Minibinder design against ferrous iron transport protein A

Target, ferrous iron transport protein A from a Cloacimonadota bacterium (possibly a single domain): MRNKPLNKGHQHNDNQHHHGQKTIHDLRNGESSEIKDILGGRQFINKAESLGIRKGVKITKVSSQMMHGPVTIKVGQTQIALGHRMANKIIVK

Starting binder, 89 residues: DDYDFLKENYKNYPIFPSEDDKIILLLVKIDEKTGEPIIKYPYIYSLKKGEFLGAYYDKKEGKIKDLEGDDEYEVEIKGNNIKVKKVKQ

Folding the sequences together gives this model.
Amino acid sequence: MRNKPLNKGHQHNDNQHHHGQKTIHDLRNGESSEIKDILGGRQFINKAESLGIRKGVKITKVSSQMMHGPVTIKVGQTQIALGHRMANKIIVK
Amino acid sequence: DDYDFLKENYKNYPIFPSEDDKIILLLVKIDEKTGEPIIKYPYIYSLKKGEFLGAYYDKKEGKIKDLEGDDEYEVEIKGNNIKVKKVKQ
Repeated sequence: MRNKPLNKGHQHNDNQHHHGQKTIHDLRNGESSEIKDILGGRQFINKAESLGIRKGVKITKVSSQMMHGPVTIKVGQTQIALGHRMANKIIVK
Repeated sequence: DDYDFLKENYKNYPIFPSEDDKIILLLVKIDEKTGEPIIKYPYIYSLKKGEFLGAYYDKKEGKIKDLEGDDEYEVEIKGNNIKVKKVKQ
């Protein structure tokens, strides 16, 4: 099916933009991506930014644990564990 | 309960209960080259929330830090003994 011109606007990632957001969970172990957005409360965002987790920054998924376990990412030289809920709040390209 | 869940599903991670509502899961490996301990993949589990929180290990300070609050946990390694103690504010 060919994309419509008026279409969803974000054809490259259109089905992810408004409800099916691509998060850290969607990365494979060892895969890197750029942070598109960080959802969450002010305290989390402030701390994340202090560690280099901010829009436009490249991160690498190091590991994830099954059954809603933590996801570990690498930002620069720092490895950071994120809870399942928190990892859902970091949107990637 | 939460302890049973953690023991069953995170068998490779020693569990360190904290003075508060947190449980620290910490994997320590011995550097074969230097013989010194290396902290791998610290996790903080919140009994209050029933979920894992954001966490990282600050090597300079020797602490596990909570990304969702101000709590910090000092890690002391003496030989084969590992102690985790909450840092008081």

The site on the target includes a strand bearing Q79, I80 and A81, a neighboring stretch from V62 to T72, and helical positions Q43, F44, K47, L51, R85 and M86. The binder meets it mainly with three strands and nearby loops. All structures and binding changes here come from computation, not experiment. Each design is built on and compared with the reference, the best binder up to that point.

Design 1. Y56K replaces a binder strand tyrosine that rests against target L51 and I80. The calculation strongly disfavors it, and no reliable complex emerges. A charged lysine is probably a poor stand-in for an aromatic ring on this hydrophobic patch.

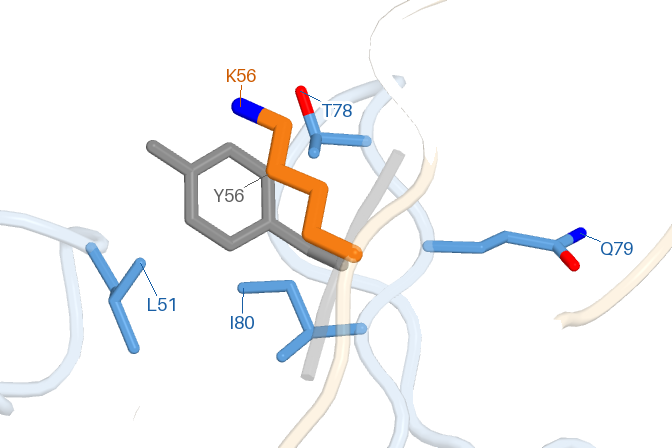
Y56K near target L51, T78, Q79 and I80, with the old side chain gray, the new one orange and the target blue. Here and below, any dashes link polar atoms that lie close in one sampled model; the text goes by what most predictions agree on, which may be fewer bonds.

Design 2. K49R+Y57P+E68P+G69P changes binder K49, near the like-charged target R85; Y57, grazing target Q79; E68, which pairs with R85 and touches target M86; and G69, whose backbone hydrogen-bonds to target K47. The predicted effect is strongly negative, and the binder's placement becomes uncertain. Three prolines could distort the strand and loop, but no single substitution can be blamed.

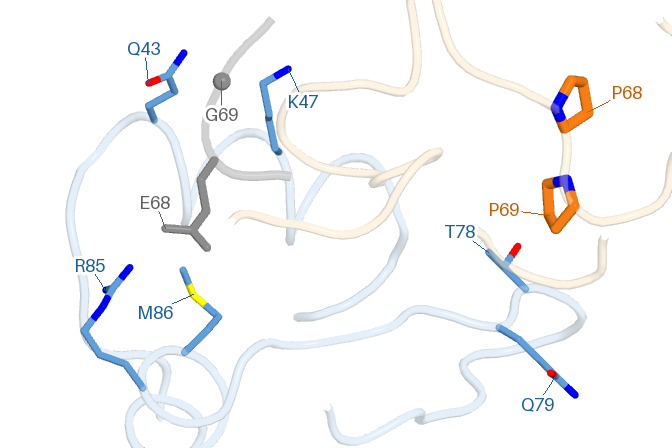
E68P+G69P, overlaid on the reference pose, with target Q43, K47, T78, Q79, R85 and M86.

Design 3. Y43A+F52M+G54H+A55F alters the binder's central strands. Y43 contacts target Q65, P70 and A81, F52 covers target G69 and P70, G54 skims target A81 to G83, and A55 shares a backbone hydrogen bond with A81. The set is predicted to be severely damaging. With no trustworthy pose, lost aromatic packing and crowding at the strand pairing are both possible causes.

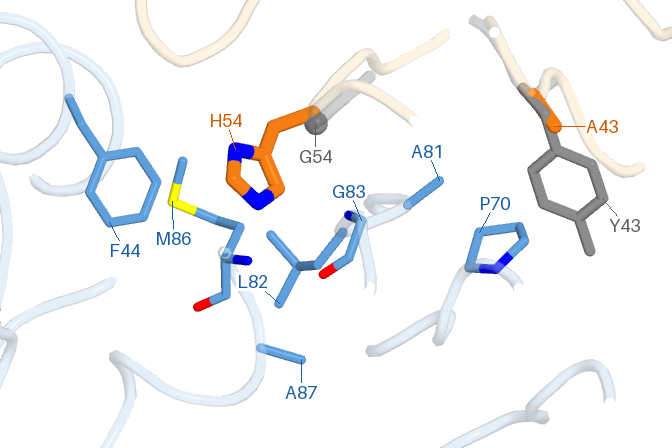
G54H+Y43A, overlaid on the reference pose, with target F44, P70, A81, L82, G83, M86 and A87.

Design 4. G69S replaces the binder loop glycine whose backbone bonds to target K47. It is predicted to boost binding and becomes the reference. S69 keeps that bond, and binder D70 gains one to target Q43. Serine, being less flexible, may steady the loop.

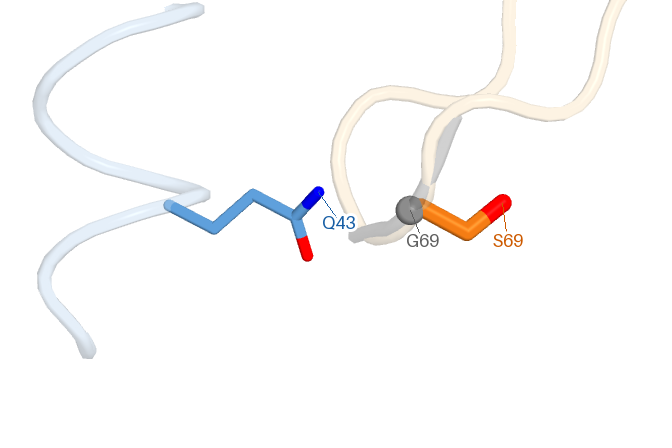
G69S near target Q43, with the previous binder overlaid on the new pose.

Design 5. E51M+E68D changes both binder glutamates that form salt bridges with target R85. The pair is disfavored by the calculation. M51 has no lasting contact, D68 only brushes target K47 and M86, and the bond from binder D70 to target Q43 disappears. Losing both bridges probably outweighs new contacts by binder F5 and Y41.

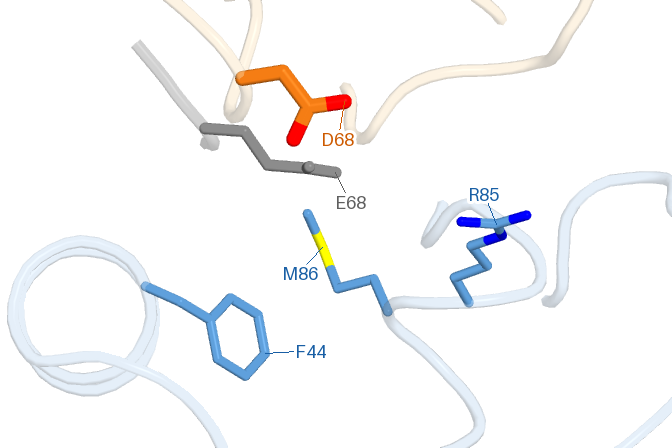
E68D with target F44, R85 and M86.

Design 6. L53K replaces a binder loop leucine whose backbone hydrogen-bonds to that of target G83. It is predicted to diminish binding. The bond is lost, and binder L67 leaves target L51. The side chain may matter indirectly, by positioning the backbone.

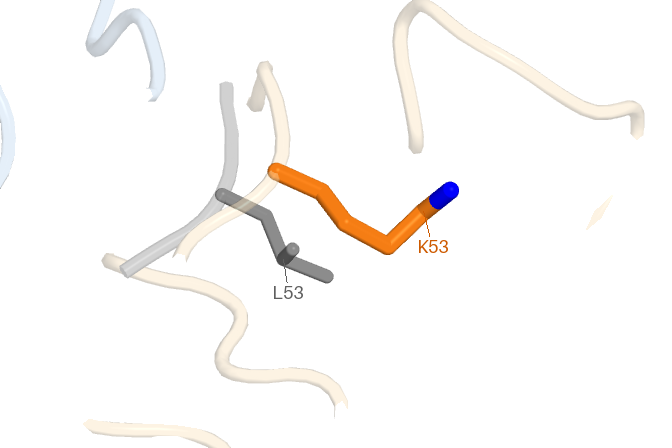
L53K, with no target residue close enough to draw.

Design 7. E68R reverses the charge of a binder residue touching target R85 and M86. The predicted effect is large and negative. R68 still lies against M86, but the salt bridge is gone, and binder L67 loses target L51. Trading attraction to R85 for a like charge is the likely cost.

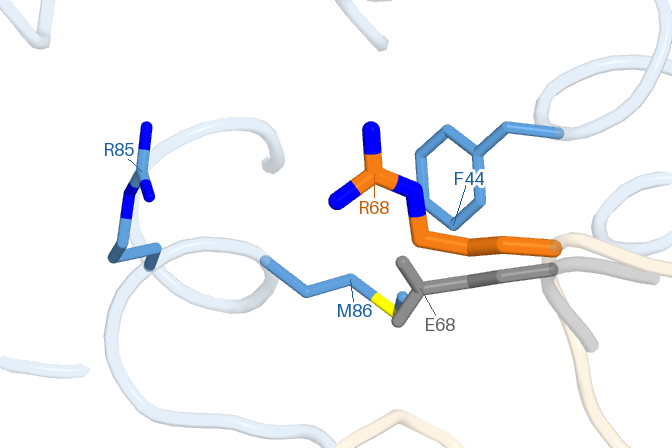
E68R with target F44, R85 and M86.

Design 8. Y10M replaces a binder loop tyrosine lying against target Q65 and P70. It is predicted to be tolerated, with little change, and the reference stands. M10 retains only Q65, while binder F5 and N9 pick up target M66, perhaps in compensation.

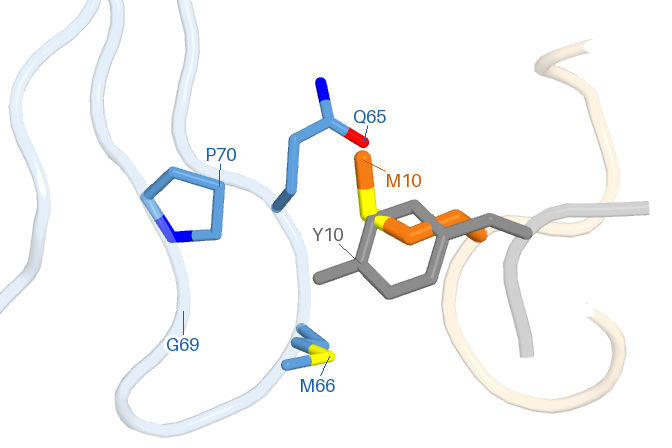
Y10M with target Q65, M66, G69 and P70.

Design 9. E8K reverses a charge in the binder's first helix, at a position without persistent target contact. The calculation favors it, and it is carried forward. K8 makes no persistent contact either, so the interface offers no explanation.

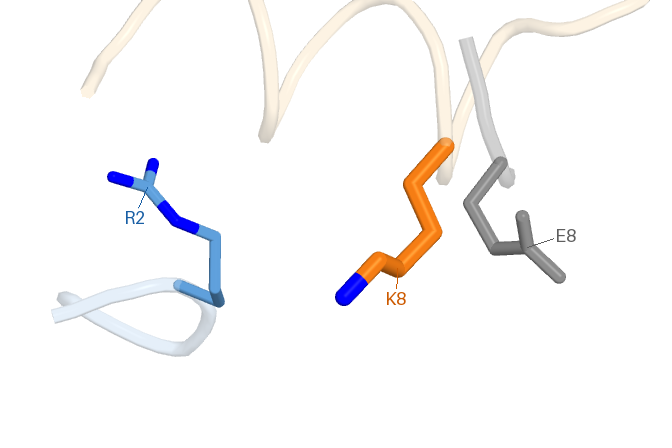
E8K with target R2.

Design 10. E51I replaces one binder partner in the salt bridges to target R85, this time alone. The predicted effect is negative. I51 hardly reaches R85 and cannot pair with its charge, which suggests that the carboxylate matters.

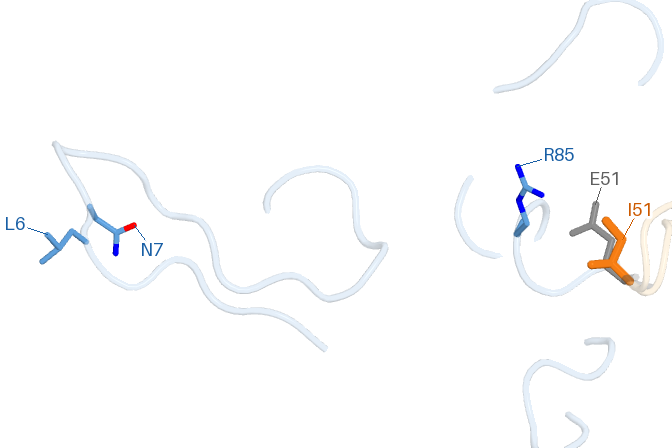
E51I with target L6, N7 and R85.

Design 11. Y41R+E68D changes binder Y41, here against target T72 and Q79, and E68, which contacts target R85 and M86. The combination is predicted to diminish binding sharply. R41 keeps T72 and hydrogen-bonds to Q79, but D68 loses the salt bridge and binder Y43 loses target Q65. Aspartate may be too short, as in design 5, though neither design isolates it.

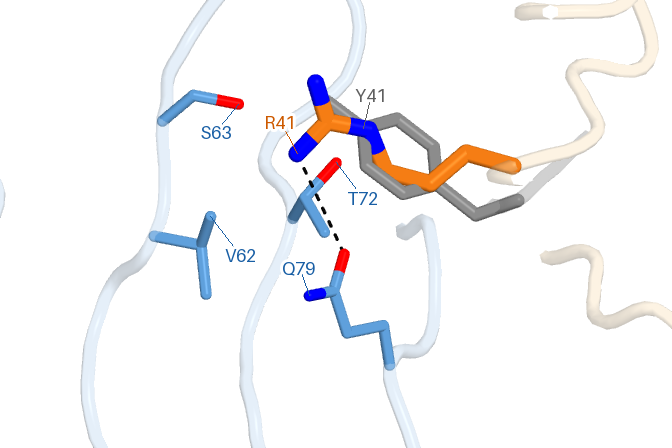
Y41R with target V62, S63, T72 and Q79.

Design 12. Y13F+P14E removes the binder hydroxyl at Y13, a residue hydrogen-bonded to target Q65, and replaces a strand proline with no regular target contact. The pair is predicted to be advantageous and joins the reference. F13 only grazes Q65 and E14 stays clear, while binder Y41 gains packing with target S63 and binder L67 with target I80. Relieving the strand of proline may improve the fit, but the two effects cannot be separated.

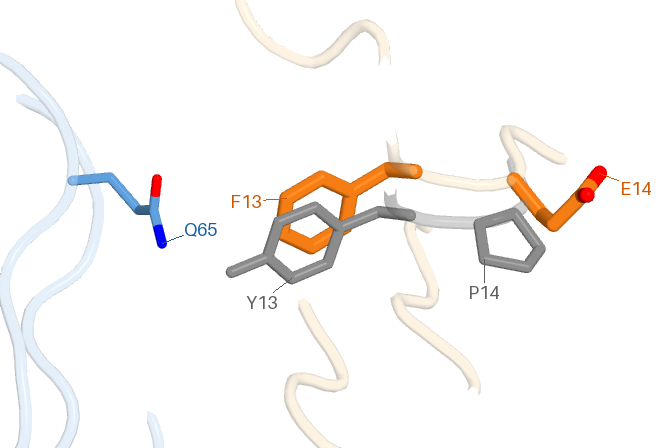
Y13F+P14E with target Q65.

Design 13. E51Y puts a ring in place of the binder glutamate paired with target R85. The calculation disfavors it. Y51 does lie against R85, but binder L67 loses target I80. As with methionine and isoleucine, a neutral side chain seems unable to replace the charge pair.

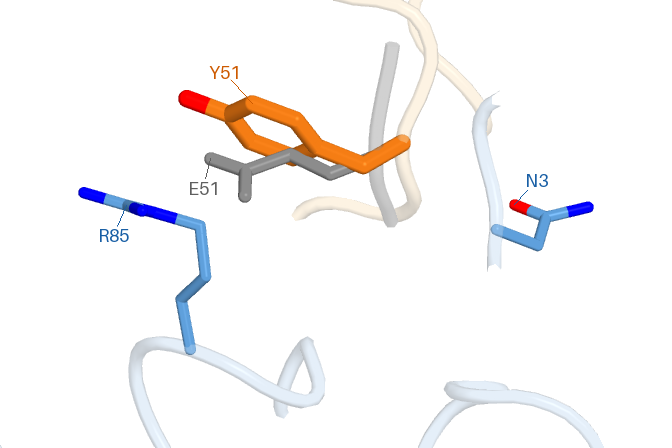
E51Y with target N3 and R85.

Design 14. Y41S+Y45Q+A55L+L67I changes binder Y41, now contacting target S63 and T72; Y45, skimming target R2 and N3; A55, backbone-paired with target A81; and L67, nestled against target F44, L51 and I80. The predicted effect is heavily negative, with no dependable binding mode. Lost packing or extra bulk at position 55, also enlarged in design 3, could be responsible.

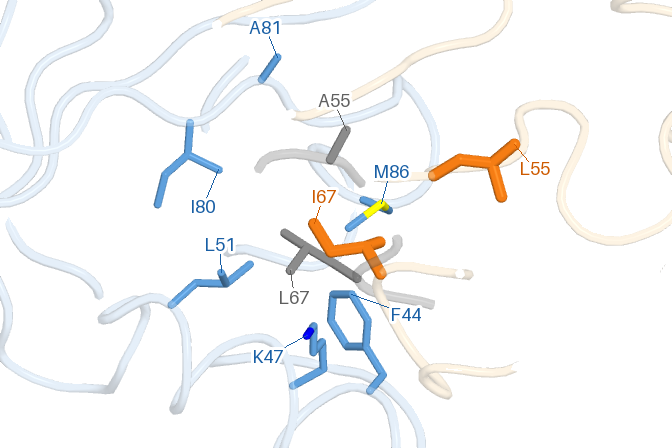
L67I+A55L with target F44, K47, L51, I80, A81 and M86.

Design 15. L53F enlarges the binder residue backbone-bonded to target G83. It is predicted to be highly damaging. That bond disappears, binder Y41 slips from target S63 to V62, and binder Y56 loses target T78. Since lysine also breaks the bond, leucine's shape, beyond mere hydrophobicity, probably helps seat this segment.

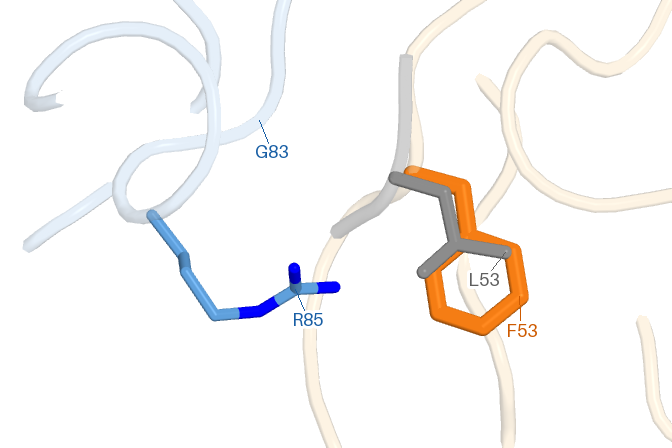
L53F with target G83 and R85.

Design 16. D1S+F5V+E36K+P42A changes binder D1 and E36, both without lasting target contact; F5, against target N3 and M66; and P42, which grazes target A81. The set is favored by the calculation and is retained. V5 gives up its contacts, S1 and K36 add none, and A42 still grazes A81. The contacts do not explain the gain, although reduced negative charge or a more regular strand might.

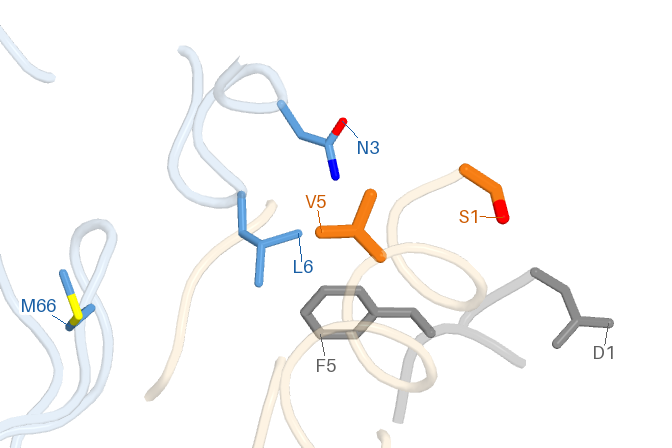
F5V+D1S with target N3, L6 and M66.

Design 16 is the best overall, carrying D1S+F5V+E8K+Y13F+P14E+E36K+P42A+G69S. The calculation strongly favors it over the starting binder and models its interface with confidence.

Final binder: SDYDVLKKNYKNFEIFPSEDDKIILLLVKIDEKTGKPIIKYAYIYSLKKGEFLGAYYDKKEGKIKDLESDDEYEVEIKGNNIKVKKVKQ

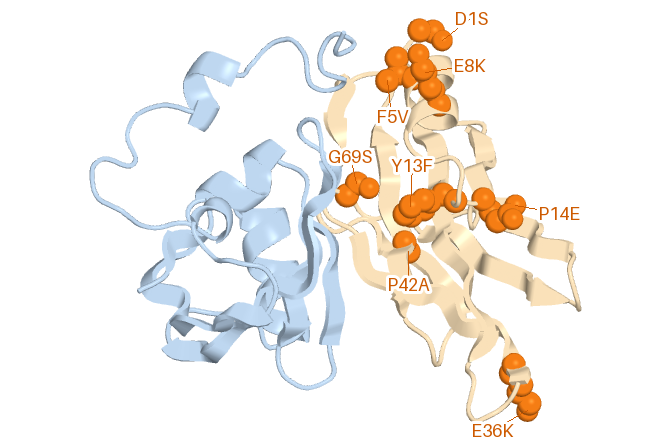
The final complex, with the target pale blue, the binder pale orange and side chains that differ from the start as orange spheres.

The predictions favor a binder that pairs its backbone with target A81, through A55, and surrounds that pairing with hydrophobic side chains. Binder Y56 and L67 cover target F44, L51, T78 and I80, while binder Y41, Y43 and F52 cover target S63, Q65, G69, P70 and T72. Of these binder positions, only 56 is tested alone. Target R85 calls for glutamate at binder 51. Glutamate is also preferred at binder 68, although it retains only its contact with target M86 in the final model. Binder S69 and D70 supply polar partners for target K47 and Q43, and leucine is preferred at binder 53.

The calculation argues against lysine at binder 56, neutral residues at 51, arginine at 68, and lysine or phenylalanine at 53. Bulk at 54 and 55 and prolines at 57, 68 and 69 are suspect, but appear only in combinations. Most retained substitutions lie at the edge of the interface or outside it, leaving the central contacts intact.